The target is 2-amino-4-hydroxy-6-hydroxymethyldihydropteridine diphosphokinase from Ammonifex.

Target sequence: MSIRVTAYIGLGSNLGDREENLRCAVRLLQDPGSIKMKRLAPLYRTAPLGEIDQPEFLNTVAEVATRLSPHQLAARLFQIEDELGRVRERHWGPRVVDLDLLLYDDLVLNEPDLVVPHPRLTERAFVVAPLAVLAPDMPLPGGFTASELAVALRKKQSIVQVKDVDWLG

Starting minibinder sequence: MAFSPEDIASMSLEEFIRRLSRRNLAYFESTGRARSMTRENVSEYLRKYLGRVFDFSDEVYEEFVDELMRLLEER

Folding the sequences together gives this model.
Amino acid sequence: MSIRVTAYIGLGSNLGDREENLRCAVRLLQDPGSIKMKRLAPLYRTAPLGEIDQPEFLNTVAEVATRLSPHQLAARLFQIEDELGRVRERHWGPRVVDLDLLLYDDLVLNEPDLVVPHPRLTERAFVVAPLAVLAPDMPLPGGFTASELAVALRKKQSIVQVKDVDWLG
Amino acid sequence: MAFSPEDIASMSLEEFIRRLSRRNLAYFESTGRARSMTRENVSEYLRKYLGRVFDFSDEVYEEFVDELMRLLEER
Repeated sequence: MSIRVTAYIGLGSNLGDREENLRCAVRLLQDPGSIKMKRLAPLYRTAPLGEIDQPEFLNTVAEVATRLSPHQLAARLFQIEDELGRVRERHWGPRVVDLDLLLYDDLVLNEPDLVVPHPRLTERAFVVAPLAVLAPDMPLPGGFTASELAVALRKKQSIVQVKDVDWLG
Repeated sequence: MAFSPEDIASMSLEEFIRRLSRRNLAYFESTGRARSMTRENVSEYLRKYLGRVFDFSDEVYEEFVDELMRLLEER
């Protein structure tokens, strides 16, 4: 019970006060005492992939230590998304925050409701670039490190760092 | 060892295949997948993940598959 696992969580928002939504998500991640924030990557602005008409995202990655299983962690991320996305009278509509389990130690899961490493991880500069700040040498599927893949993806995907690592403060 | 653009540009294709295949073997070992990798799913894996970065011909992919399968069989 004393063993904590390192996990990486992708955070994104493209609705409302996007930075404040992400700040709230980070605070909620730290509240239950079962998830400890280790580091938070810089804040990036990105265009949505494949959808020209959608607003730009703000994106970052959190490195956390947790005693939760990958399933429990994913369930907690969904709960936080749900809490932040609720309008008082509604249970439907677009989410204000997206929280994705990217990596859970060196575990590989391929289940209908939970895939780790996240299936779109290596496709997205807005995930790999902030991940590379935290863990530049992280080996990813395909044999590249996070820093190597971030360089390759940024040739084709426009992202801009808009805040440094201390943006919460 | 990192692959920089300068390192890749100075490297033969054969050396690139060898080095990246060793990285993928290490990745399969660290994730517990090495014993489940067949020629077919190695081919699918390489095309999926290298195809995001490179426009390799089928012949080059076959060389990758051959090298990675050789490493998997030798372990």

The structures and binding effects described here are all computed predictions rather than measurements.

Problem: What does Tyr27→Lys, in the binder's second helix, do?

Solution: The modelled interaction gets much weaker, so the starting design remains the current lead. Tyr27 rests against target Pro139, Leu140 and Pro141, whereas the variant cannot be placed reliably. A flexible, charged lysine probably suits this nonpolar stretch less than a broad ring does.

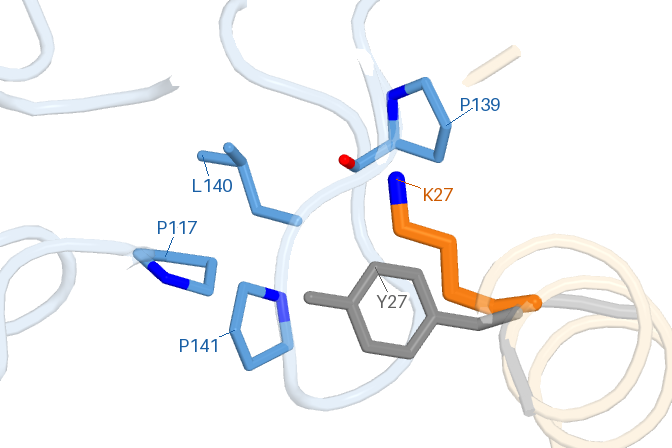
Tyr27→Lys overlaid on the earlier pose near target Pro139, Leu140 and Pro141, with the old side chain gray, the new one orange and target residues blue. Only one of the repeated predictions is pictured each time, with dashes for its possible hydrogen bonds; a bond that most other predictions lack is treated as absent in the text.

Problem: How does Val53→Leu, in the third helix, fare?

Solution: This variant is a better predicted binder and becomes the current lead. Valine touches target Ala152, while leucine meets target Phe144 and Leu149. Binder Phe16 also gains contact with that phenylalanine. The longer side chain seems to fill this hydrophobic patch better.

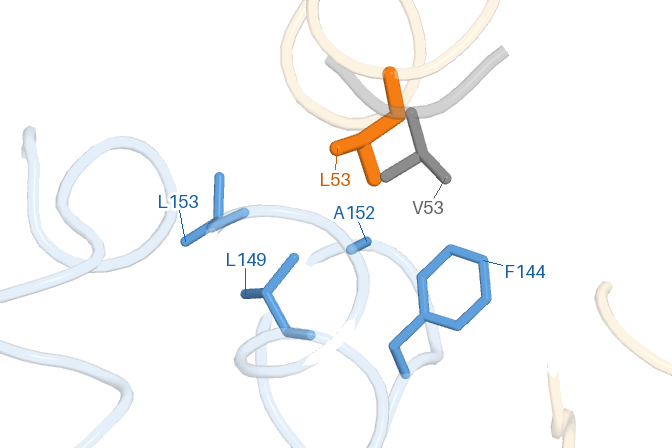
Val53→Leu beside target Phe144, Leu149, Ala152 and Leu153.

Problem: What follows from Ala2→Asn/Phe16→Leu/Ser30→Tyr, in the N-terminal loop and second helix?

Solution: The modelled interaction strengthens, and all three edits are kept. Ser30 only grazes target Asp106, but tyrosine lies against both it and target Pro139. Binder position 2 stays peripheral, and position 16 loses its contact with target Phe144. Elsewhere, binder Pro5 reaches target Lys155, and binder Leu50 reaches target Gly142. Tyrosine's added reach may help, though no variant isolates it.

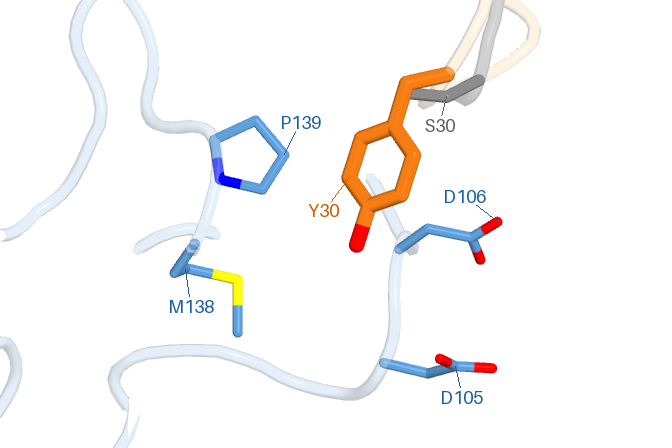
Ser30→Tyr beside target Asp106, Met138 and Pro139.

Problem: How does Arg33→Glu/Lys48→Leu/Arg52→Leu, in the third helix and the loop before it, compare?

Solution: Predicted binding is essentially unchanged, and the current lead stays. Binder position 33 still touches target Val108, while position 48 loses a faint contact with target Pro119. Leu52 replaces a salt bridge to target Glu123 with packing against that residue and its neighbour Thr122, which may offset the loss.

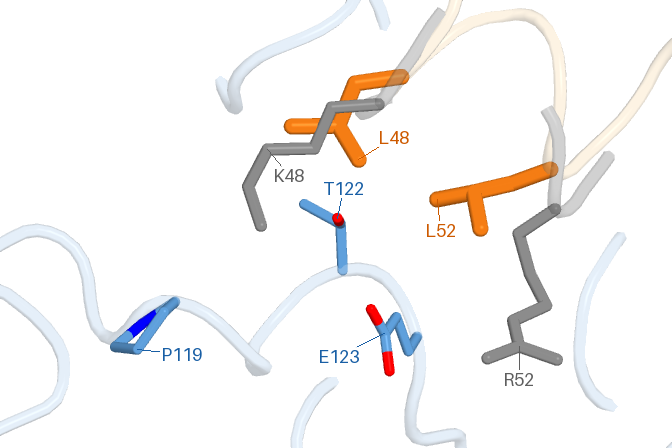
Lys48→Leu/Arg52→Leu with target Pro119, Thr122 and Glu123.

Problem: What happens with Leu20→Ala/Tyr30→Phe/Phe54→Tyr, in the second helix and the loop after the third?

Solution: The result is a far poorer predicted binder, with no dependable pose, and is dropped. In the current lead, Leu20 and Phe54 both touch target Phe144, and Tyr30 meets target Asp106 and Pro139. Shrinking one hydrophobic partner of Phe144 and adding a hydroxyl to another could spoil that cluster, but the hydroxyl lost at position 30 may also matter.

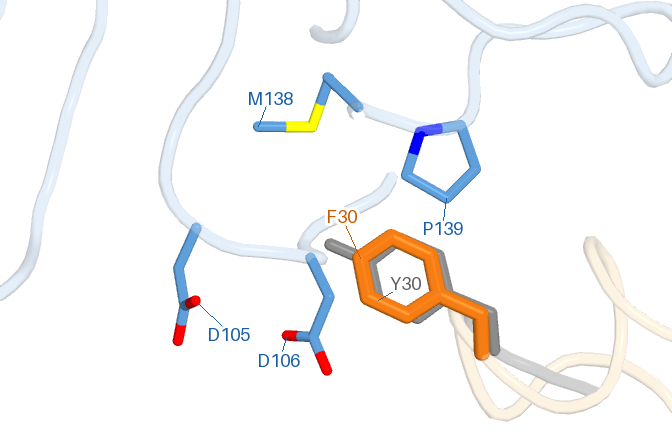
Tyr30→Phe near target Asp106, Met138 and Pro139.

Problem: What is the effect of Phe3→Leu/Tyr30→Arg/Lys48→Gln?

Solution: The modelled interaction gets stronger, making this the current lead. Arg30 keeps the contacts with target Asp106 and Pro139 and adds a salt bridge to the aspartate. In the N-terminal loop, Leu3 loses phenylalanine's packing but retains the backbone hydrogen bond to target Glu148. Gln48 only brushes target Pro119. The new charge pair is a plausible contributor, although the three edits cannot be separated.

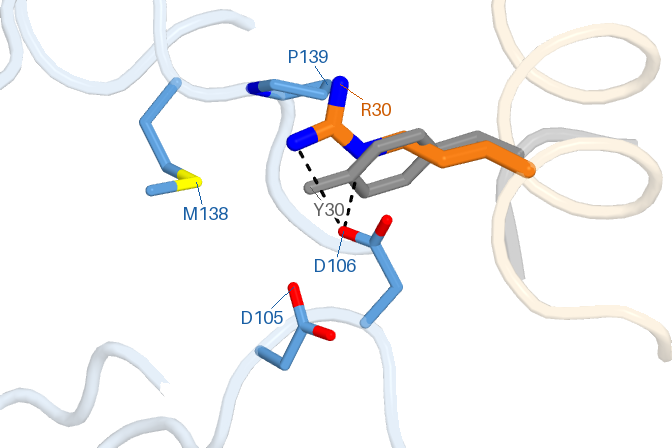
Tyr30→Arg near target Asp106, Met138 and Pro139.

Problem: Does Arg52→Gly, in the third helix, change anything?

Solution: The modelled interaction holds about level, and arginine is retained. Glycine gives up the packing and salt bridge with target Glu123 and merely skims target Lys156. Together with the earlier leucine variant, this suggests that the bridge contributes little.

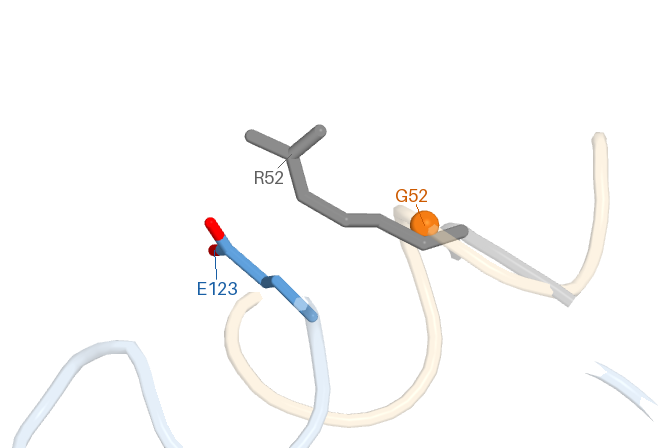
Arg52→Gly beside target Glu123.

Problem: Where does Leu3→Tyr/Arg30→Val/Tyr45→Leu leave the design?

Solution: It is a much poorer predicted binder, so the current lead stands. No trustworthy pose emerges. Valine cannot reproduce Arg30's salt bridge to target Asp106, and leucine lacks the hydroxyl with which Tyr45, in the third helix, bonds to the backbone of target Gly142. Either loss could hurt, as could the added bulk at binder position 3.

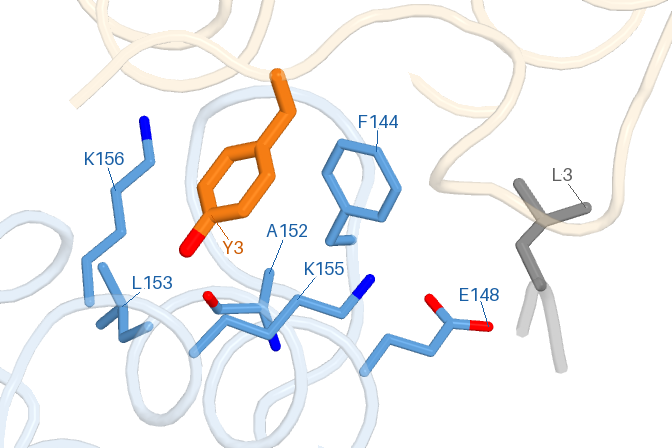
Leu3→Tyr overlaid on the earlier pose near target Phe144, Glu148 and Ala152.

Problem: What comes of Leu3→Tyr/Pro5→Asp/Asn24→Gln?

Solution: Predicted binding weakens sharply, and the variant, whose placement is uncertain, is set aside. In the current lead, Pro5 in the first helix touches target Val151 and Lys155, while Asn24 in the second hydrogen-bonds to the backbone of target Gly142 and Gly143. Glutamine's extra methylene may misplace the amide, though the other edits could share the blame.

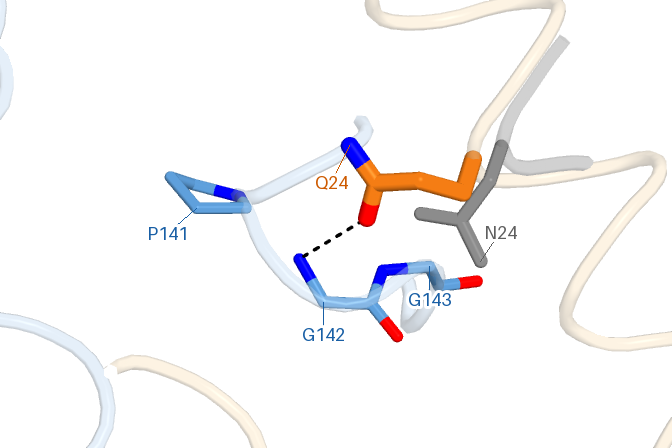
Asn24→Gln with target Pro141, Gly142 and Gly143.

Problem: How does the design respond to Pro5→Ala/Tyr27→Met/Tyr45→Phe?

Solution: The modelled interaction becomes far weaker, and none of the edits is kept. Without a reliable pose, only the old contacts offer clues. The edits remove the proline touching target Val151 and Lys155, the ring lying along target Pro139 to Pro141, and the hydroxyl bonded to target Gly142. Any of these might account for the decline.

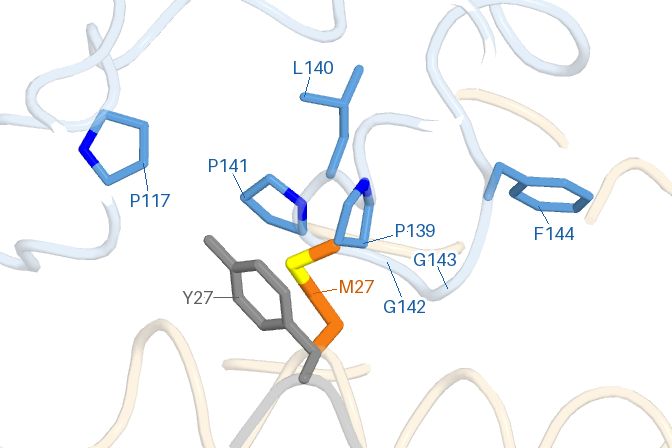
Tyr27→Met overlaid on the earlier pose near target Pro139, Leu140 and Pro141.

Problem: What about Tyr45→Asn/Leu50→Phe/Leu53→Phe, all in the third helix?

Solution: This much poorer predicted binder finds no convincing pose and is discarded. Leu50 normally meets target Gly142, and Leu53 meets target Phe144 and Leu149. Two rigid rings may crowd these sites, while asparagine is probably too short to replace Tyr45 against target Pro141 and Gly142.

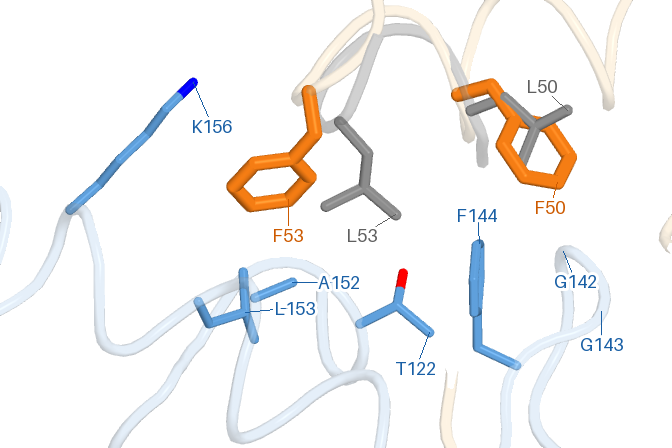
Leu50→Phe/Leu53→Phe overlaid on the earlier pose near target Gly142, Phe144 and Leu153.

Problem: How does Met1→Ala/Tyr27→Phe/Arg30→Trp turn out?

Solution: The modelled interaction is much weaker, leaving the current lead in place. Binder position 1 remains marginal, and Phe27 preserves the packing on target Pro139 to Pro141. Trp30 still touches target Asp106 and Pro139 but forms no salt bridge, and binder Tyr49 loses contact with target Gly142. The missing charge pair may matter, but such similar contacts do not fully explain so large a drop.

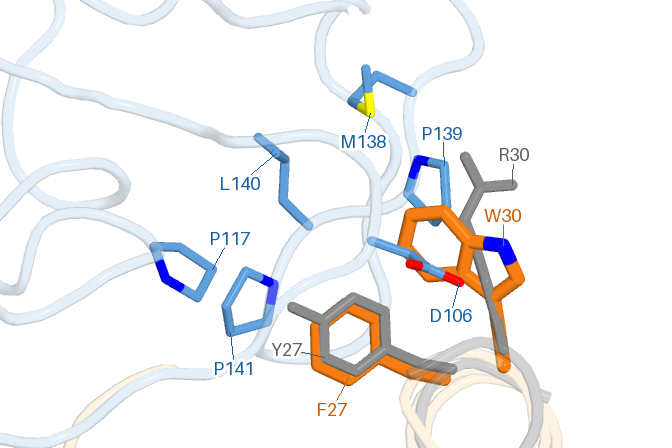
Tyr27→Phe/Arg30→Trp with target Asp106, Pro139 and Pro141.

Problem: What does Arg23→Glu, in the second helix, bring?

Solution: Predicted binding falls steeply, so arginine stays. Arg23 hydrogen-bonds to the backbone of target Gly143 and forms a salt bridge with target Glu148, whereas the variant has no settled pose. Glutamate's side chain cannot donate that hydrogen bond and probably repels Glu148.

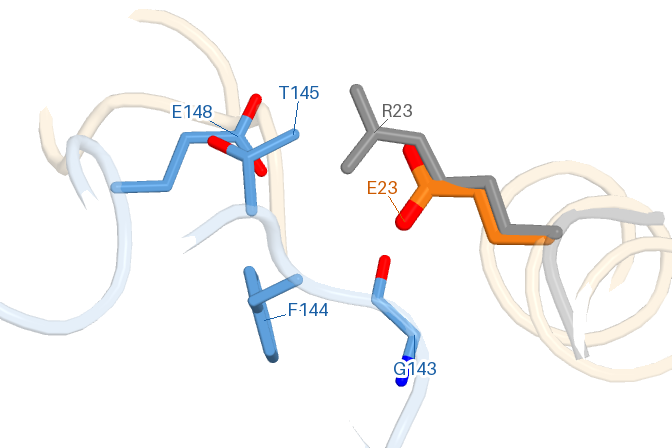
Arg23→Glu overlaid on the earlier pose near target Gly143 and Glu148.

Problem: How does Tyr49→His, in the third helix, perform?

Solution: It is a comparable predicted binder and is not adopted. Histidine keeps tyrosine's contacts with target Pro141 and Gly142 and trades packing on target Thr122 for a hydrogen bond. Binder Gln48 gains a hydrogen bond to the backbone of target Pro119, and binder Leu50 reaches target Phe144. These gains may simply balance the lost packing.

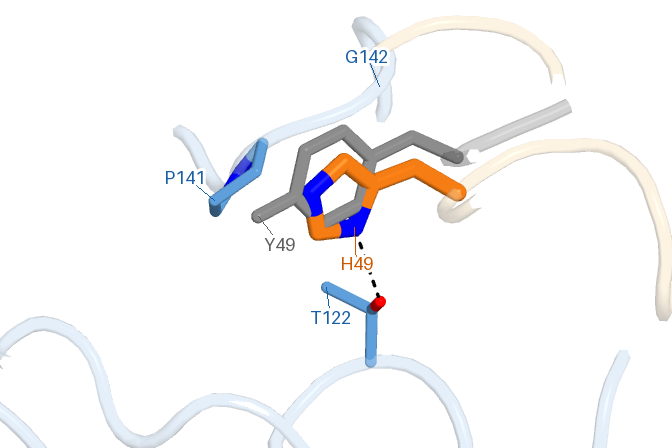
Tyr49→His beside target Thr122, Pro141 and Gly142.

Problem: What results from Arg33→Gln/Tyr49→His/Glu67→His?

Solution: The modelled interaction gets stronger, and this variant becomes the current lead. Binder His49 and Gln48 again bond to target Thr122 and Pro119, respectively, and binder Leu3 now touches target Phe144. Gln33 maintains contact with target Val108, while position 67, in the fourth helix, has no lasting target contact before or after. Since His49 alone makes little difference, the other edits or the combination seem to matter, for reasons the contacts leave unclear.

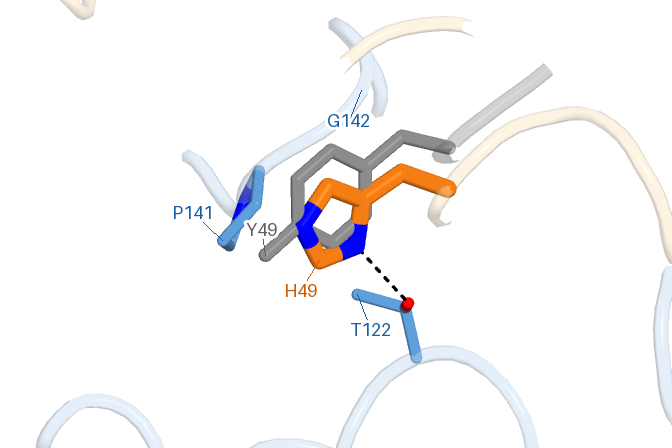
Tyr49→His in the combined variant, with target Thr122, Pro141 and Gly142.

Problem: What does Tyr45→Glu do by itself?

Solution: It gives a far poorer predicted binder and is not kept. Tyr45 lies against target Pro141 and Gly142 and bonds to the glycine's backbone, but glutamate scarcely reaches Pro141. Binder Asn24 also loses its hydrogen bond to target Gly143, suggesting that the tyrosine supports neighbouring contacts too.

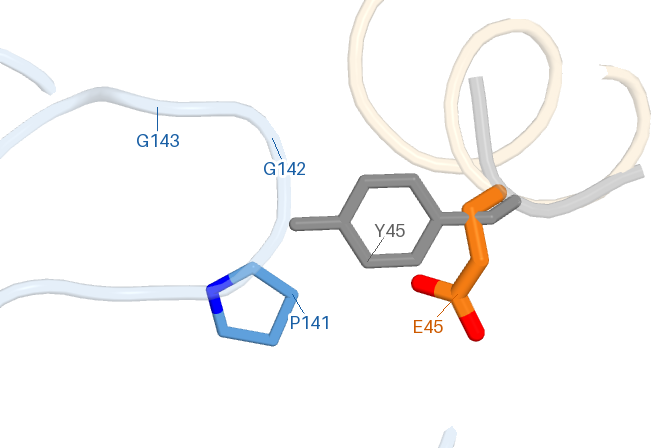
Tyr45→Glu beside target Pro141, Gly142 and Gly143.

The best design overall carries Ala2→Asn/Phe3→Leu/Phe16→Leu/Ser30→Arg/Arg33→Gln/Lys48→Gln/Tyr49→His/Val53→Leu/Glu67→His. It is a far better predicted binder than the start, with a confidently modelled interface.

Final sequence: MNLSPEDIASMSLEELIRRLSRRNLAYFERTGQARSMTRENVSEYLRQHLGRLFDFSDEVYEEFVDHLMRLLEER

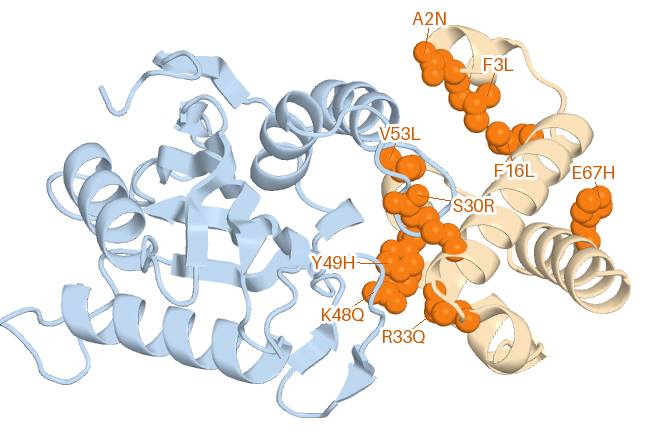
The final complex, with the target pale blue, the binder pale orange and side chains that differ from the start as orange spheres.

The predictions favor a binder that grips the target loop from Pro139 to Phe144. Binder Tyr27 covers its prolines, while Arg23, Asn24 and Tyr45 hydrogen-bond to the backbone of its glycines. Hydrophobic side chains at binder positions 3, 8, 20, 50, 53 and 54 surround target Phe144, with leucine preferred over valine at 53. Binder Arg23 and Arg30 pair with target Glu148 and Asp106, respectively, although the support for Arg30 comes only from combined edits. Binder positions 33, 48, 49 and 52 appear more tolerant.

The predictions most clearly disfavor lysine at binder position 27 and glutamate at 23 or 45. Combined edits also suggest caution about lengthening Asn24, shrinking Leu20, removing the hydroxyl of Tyr45, or putting bulky rings at binder positions 50 and 53.